Q: What chemical problem does this site on the fungal N-terminal domain-containing protein from Penicillium chrysogenum pose?

A: Its helices expose leucines, isoleucines and phenylalanines among charged side chains, so a binder must cover greasy surface while accommodating the charges. Our starting point is a 90-residue minibinder with two helices. All structures and binding changes here are computed predictions, not observations.

Q: These are the sequences.

Target: MAEVVGTVAAVLQLTQAAATTALQVYEFFSVIHNAPQEISMLSRDVRAFCTLFHNLETSLGSASVKAAIDRDVEIESALKTLIDPISNCRAALSRTKDKLRTSEQIFLRFRFLDKTRKLAIPFQLSDCG

Starting binder: PPPPSPSSAAPLAISELRELLKFAPEMEKRRKERNKAIDNYLIKELEKEYKKKIKKIEEDEDEDEDEEEEELEEEFEEKVEELRRVWLTD

Computed backbone of the complex, before any changes:
């Protein structure tokens, strides 16, 4: 009884964490005009994952489903089989997220090079008038 | 199709999630292609920023124009190599 509730909570928590990481990746790509096919495919997978998370949460929140899970060791076993795959999926998404964040820093350092350069020389050049 | 009954909803959701997670090994097979595409896209976007900065230097017609362009080109090439290290290495 308590172990089934713990398993349900663990699966939902992992799924929610994975979905959150996926949405962070999606946010980097959501503003891209004419995204390459591989980026568009990742975005579709993120949306499908979030849809399935919502479906699972809705299903496990039903009183009749909770009663069925309490009676059926096979459903609990099936839920346990999701823990490692979801965790692995989250880890892969987290690596992509980290690469995107590093890329964003590379962009920002290059983009603001002019402002840093101008700030380093501003009192001689900006005041010549 | 008719909506699934409440007694079949959890197994159906578990099955659908299992099917999605089976694609993780297949998506890993395409990881290098995906990372290459992202790298190419990001380099293209960085090049747009580089061209904007070159245009500003040329519009200012500063005595240091050639030196500024050389320094900017070196910075651009360094950032391109940084992006390649991020995406094209394991």
């Amino acid at each position: 009884m308590a172990e089934v509730v713990g398993t349900v909570a663990a699966v939902l928590q992992l799924t929610q964490a994975a979905a959150t990481t996926a949405l962070q990746v999606y946010e980097f790509f959501s503003v891209i005009h004419n995204a390459p096919q591989e980026i568009s495919m990742l975005s579709r997978d993120v949306r499908a994952f979030c849809t399935l998370f919502h479906n699972l949460e809705t299903s496990l929140g039903s009183a009749s489903v909770k009663a069925a899970i309490d009676r059926d060791v096979e459903i609990e076993s099936a839920l346990k089989t999701l823990i490692d795959p979801i965790s692995n999926c989250r880890a892969a998404l987290s690596r992509t997220k980290d690469k995107l964040r590093t890329s964003e820093q590379i962009f920002l350092r290059f983009r603001f090079l002019d402002k840093t350069r101008k700030l380093a020389i501003p009192f001689q050049l900006s005041d010549c008038g | 199709p008719p909506p699934p009954s409440p007694s079949s909803a959890a197994p159906l959701a578990i099955s659908e999630l299992r099917e999605l997670l089976k694609f993780a090994p297949e998506m890993e097979k395409r990881r290098k292609e995906r990372n290459k595409a992202i790298d190419n896209y990001l380099i293209k976007e960085l090049e747009k920023e580089y061209k904007k900065k070159i245009k500003k230097i040329e519009e200012d017609e500063d005595e240091d124009e050639d030196e500024e362009e050389e320094e900017l080109e070196e910075e651009f090439e360094e950032k391109v190599e940084e992006l390649r290290r991020v995406w094209l290495t394991d």

Binder R31, in the first helix, has no steady contact. True or false: R31E would cost some binding.

A: False; predicted binding is retained. E31 meets target A92 and forms a salt bridge with R95, to no evident benefit. The start remains the running best.

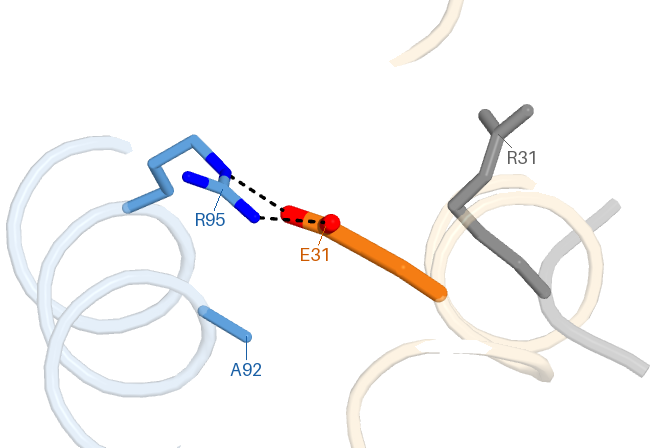
R31E near target A92 and R95, with the old side chain gray, the new one orange and target residues blue. In every panel, a dashed line is a polar contact in that particular model; only those that persist from model to model count as bonds in the text.

Q: Binder K56 also lacks a steady partner. Is the K56Q variant a stronger or weaker binder?

A: Neither; it is modelled about on par. Q56 finds no partner either, which probably explains why removing the charge matters little.

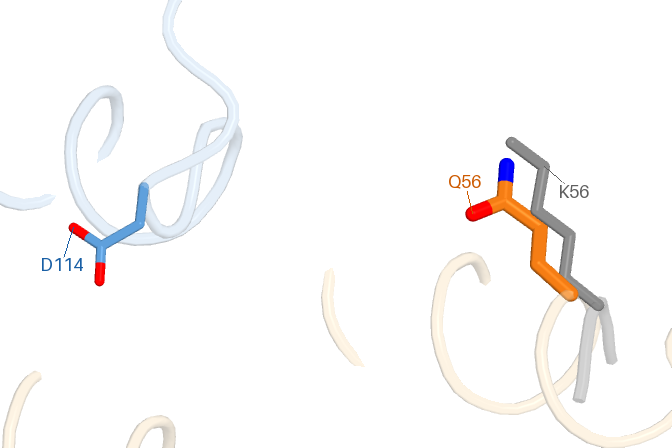
K56Q near target D114.

Q: In the second helix, binder K79 lies against target I106 and F110, near the like charge of R109. Does K79R impair binding?

A: No, predicted binding is intact. Arginine keeps the same neighbors and the same charge.

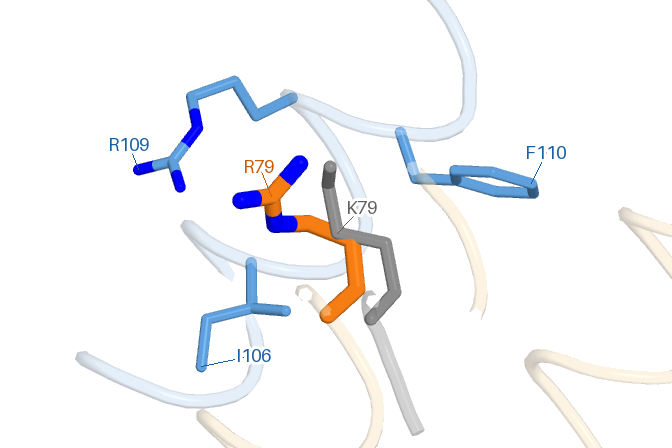
K79R with target I106, R109 and F110.

Q: Binder M27 only grazes target D45, and binder E45 rests on target F107. Is M27F+E45D likely to gain or lose affinity?

A: Likely to gain, and it becomes the running best. F27 settles among target L42, D45, V46, F49 and L93, while the binder's shorter D45 hardly reaches F107. Filling that largely nonpolar pocket with a ring is a plausible cause, though neither change is tested alone.

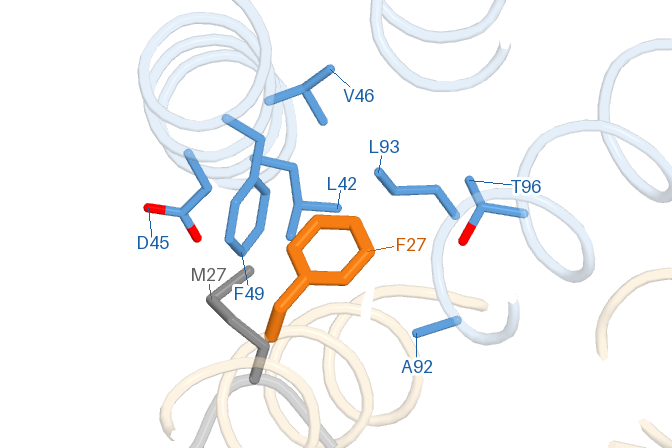
M27F with target L42, D45, V46, F49 and L93.

Q: Binder E49 touches target F107 and F110 and forms a salt bridge with R111; binder K79 touches I106 and F110. True or false: E49Q+K79W would boost affinity.

A: False; predicted affinity falls sharply, and the pair is dropped. Q49 retains only F110, while W79 trades F110 for R109. The lost salt bridge, the bulky indole or both could be responsible.

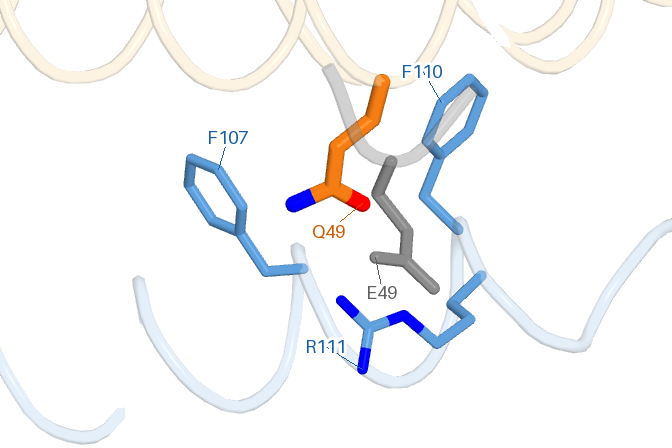
E49Q with target F107, F110 and R111.

Q: Binder R18 hydrogen-bonds to target T81, and binder E75 leans on F110 and L113. Is R18A+E75G likely to strengthen binding?

A: No, it is probably neutral. A18 has no steady contact and G75 scarcely reaches F110. The old contacts seem dispensable, although new ones from binder L20 to target F53, I86 and C89 may compensate. The running best stands.

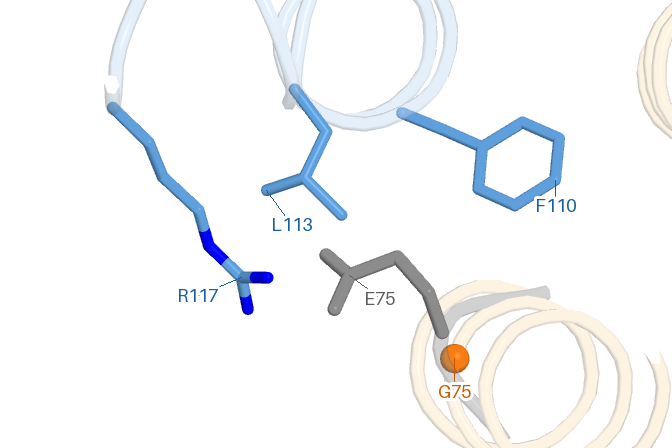
E75G near target F110, L113 and R117.

Q: Binder E82 touches target I106 and pairs with R109, while binder L83 meets S103 and I106. True or false: E82K+L83I would cost some binding.

A: True, binding is predicted to weaken. K82 puts a positive charge beside R109, and I83 exchanges S103 for F107. Turning attraction into repulsion is a likely cause, but isoleucine's different branching may contribute. Neither is kept.

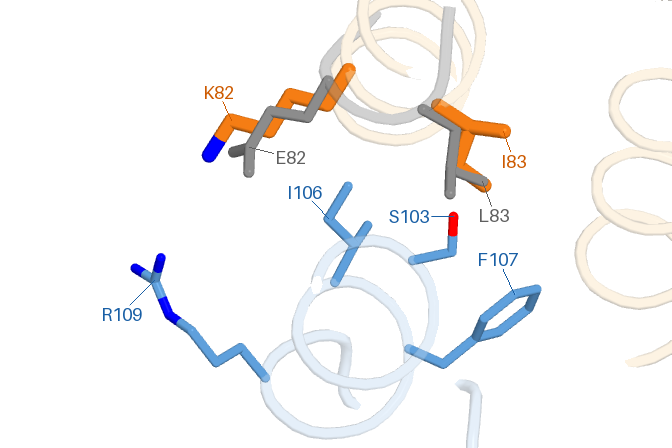
E82K+L83I with target S103, I106, F107 and R109.

Q: Binder R34 touches target E38 and L42 and hydrogen-bonds to the E38 backbone; binder E75 still contacts F110 and L113. Is R34H+E75A stronger or weaker than the running best?

A: Weaker, by prediction. H34 keeps its neighbors but loses the hydrogen bond, and A75 only brushes its partners. Since glycine was tolerated at 75, suspicion falls on the shorter, mostly uncharged histidine, though no variant isolates it.

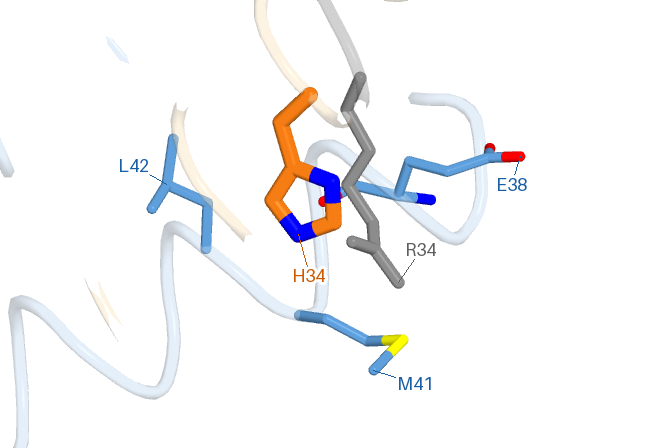
R34H with target E38, M41 and L42.

Q: Binder A24, in the first helix, touches only target C89. Does A24L impair binding?

A: No, it improves predicted binding and joins the running best. L24 reaches target F49, F53, P85, I86 and C89, apparently filling a hydrophobic hollow that a methyl group leaves mostly empty. Binder L12 and I14 also gain contact with target I75, while I14 leaves A78, L79 and L82.

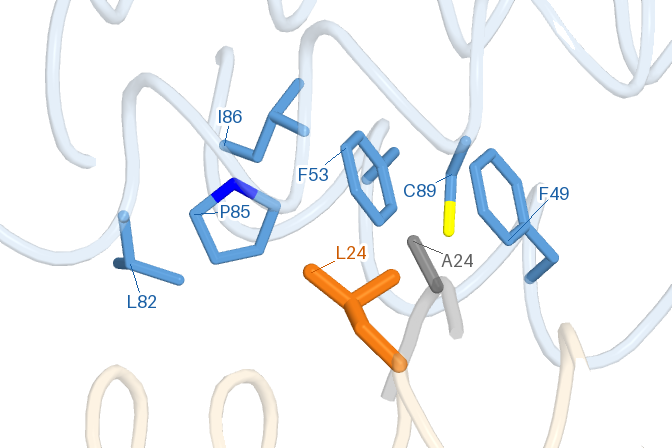
A24L with target F49, F53, P85, I86 and C89, the old binder laid onto the new pose.

Q: Binder A9, in the opening loop, has no steady contact. Would A9Y gain or lose affinity?

A: Likely neither. Y9 finds no lasting partner, so its ring presumably buries little surface. It is not carried forward.

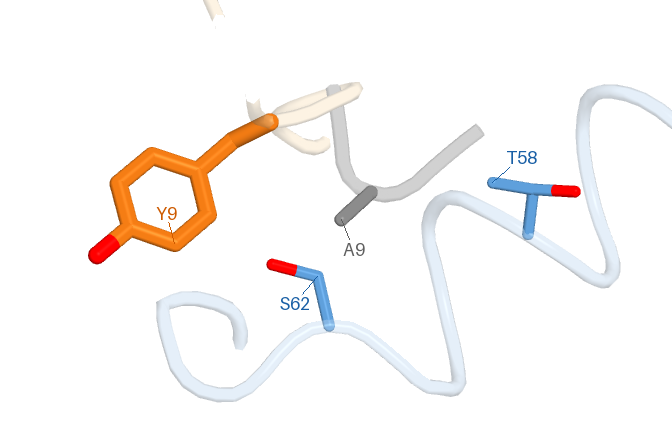
A9Y near target T58 and S62.

Q: Binder F27 now sits against target D45, V46, F49 and L93. True or false: F27Y would boost affinity.

A: False; modelled affinity drops steeply, so phenylalanine stays. Y27 keeps those neighbors, adds L42 and hydrogen-bonds to target T96, but the pose shifts and binder L12 loses target S59, L60 and I75. The pocket may be unable to house the hydroxyl without displacing the binder.

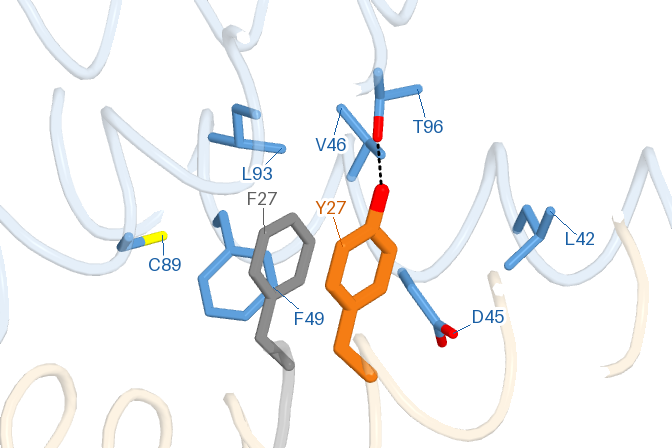
F27Y with target L42, D45, V46, F49, L93 and T96.

Q: Binder R31 now touches target A92 and hydrogen-bonds to T96, close to the positive R95. Is R31L likely to strengthen binding?

A: No, probably neutral. L31 meets target L42, A92, L93 and T96. Added nonpolar contact and relief from repulsion may just offset the lost hydrogen bond. Arginine stays.

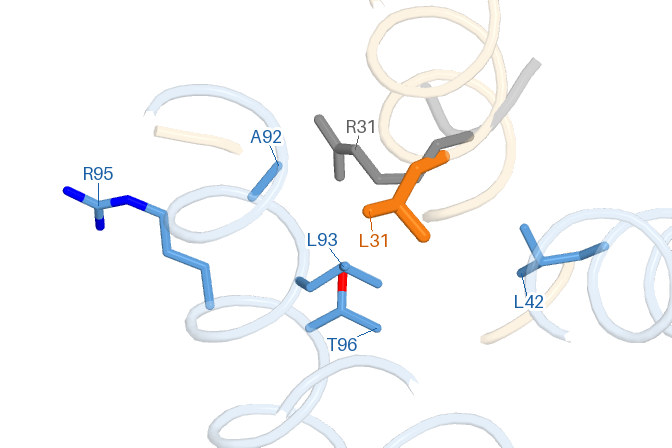
R31L with target L42, A92, L93, R95 and T96.

Q: Binder D45 makes only glancing contact with target F107. True or false: D45V would cost some binding.

A: False; computed binding holds. V45 rests against F107, but that contact seems to count for little, and the running best is unchanged.

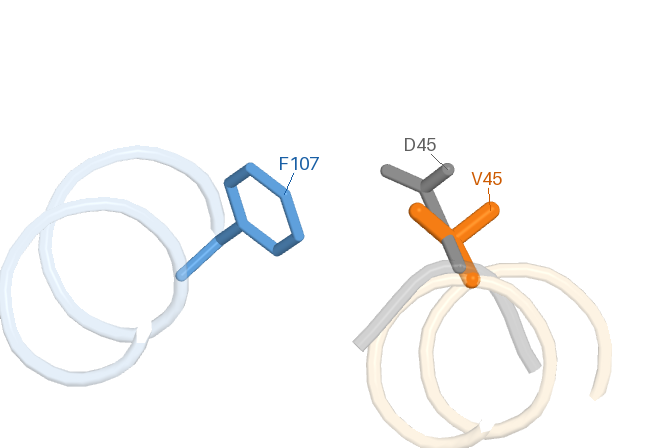
D45V beside target F107.

Q: Binder A10, in the loop, just brushes target S59. Is the A10Y variant stronger or weaker?

A: It is predicted to be weaker and is set aside. Y10 lands on target I75, while binder L12 loses I75, S59 and L60. The ring appears to displace a better-placed leucine.

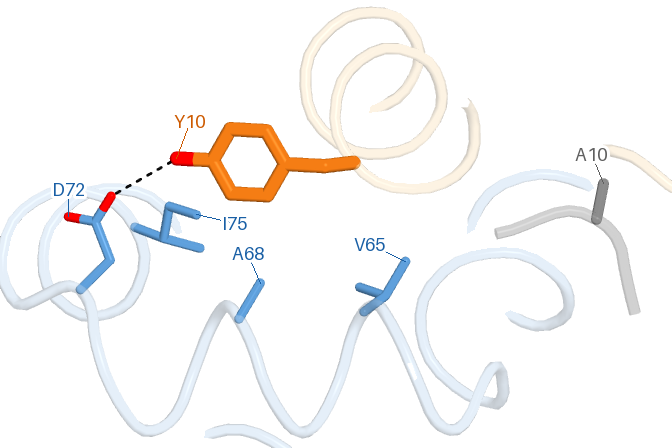
A10Y with target V65, A68, D72 and I75, the old binder laid onto the new pose.

Q: Binder A9 is still without a partner. Does A9Q impair binding?

A: No, the model leaves binding intact. Like tyrosine, glutamine makes no steady contact, suggesting that this position contributes little. Alanine remains.

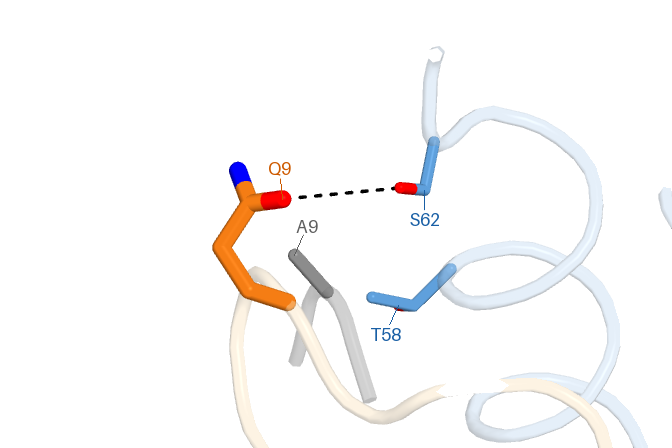
A9Q near target T58 and S62.

Q: Binder E28, in the first helix, lightly touches target C89 and A92. Would E28F gain or lose affinity?

A: It is expected to lose a great deal, and is not kept. F28 lies on target N88 and A92, and binder L12 again loses S59, L60 and I75. Perhaps the ring disturbs how the helix sits, but the local contacts do not explain so large a loss.

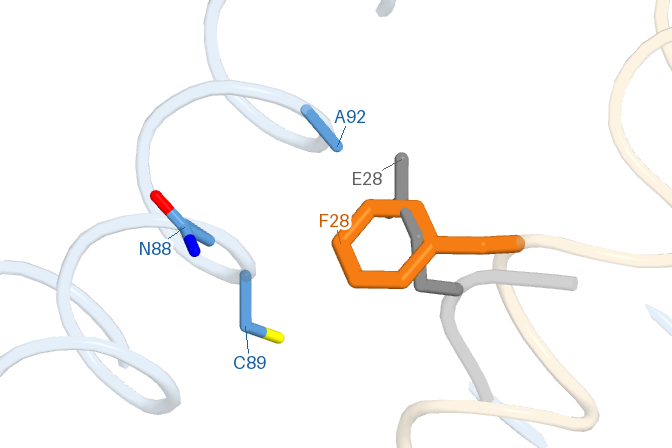
E28F with target N88, C89 and A92.

Q: Binder R31 still contacts target A92 and T96, near R95. True or false: R31Q would boost affinity.

A: False; predicted affinity stays level. Q31 keeps A92 and the T96 hydrogen bond, adds L93 and removes the like charge. With glutamate and leucine also neutral, this position looks permissive.

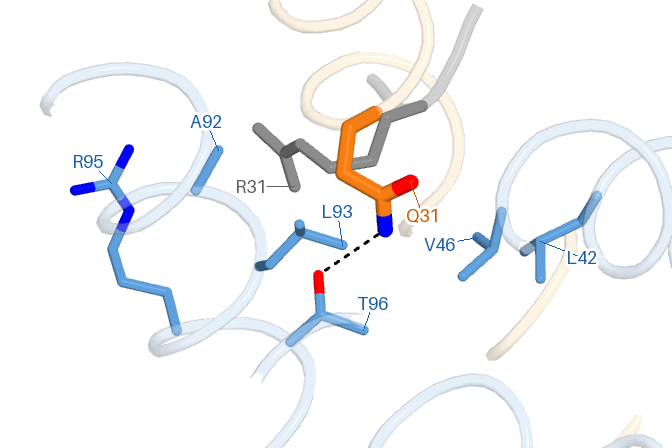
R31Q with target L42, V46, A92, L93, R95 and T96.

Q: Which design is best overall?

A: The one carrying A24L+M27F+E45D, which has a confidently modelled interface and is predicted to bind better than the start.

Final binder: PPPPSPSSAAPLAISELRELLKFLPEFEKRRKERNKAIDNYLIKDLEKEYKKKIKKIEEDEDEDEDEEEEELEEEFEEKVEELRRVWLTD

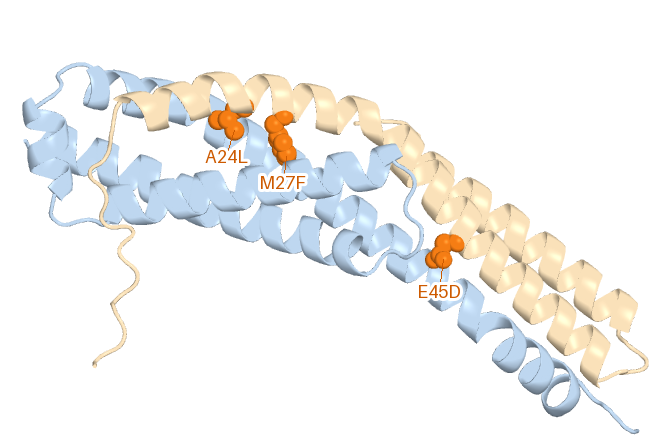
The final complex, with the target pale blue, the binder pale orange and side chains that differ from the start as orange spheres.

Q: What does this target want from a binder?

A: The predictions favor nonpolar side chains fitted to the hollows around target F49: leucine at binder position 24 and phenylalanine at 27. Binder L17, L20 and L21 extend that face, and L12 covers target L60 and I75. Elsewhere, binder L46, F76, L83 and W87 cover the target stretch from L100 to F110, although their individual worth is untested.

Judging from paired changes, the predictions also favor keeping binder E49 and E82 opposite target R111 and R109, arginine at 34, and lysine or arginine at 79. Binder positions 9, 31, 45 and 56 tolerate the substitutions tried. They disfavor a hydroxyl on the ring at 27 and aromatic bulk at 10 or 28, each of which adds a local contact while L12 loses its hold.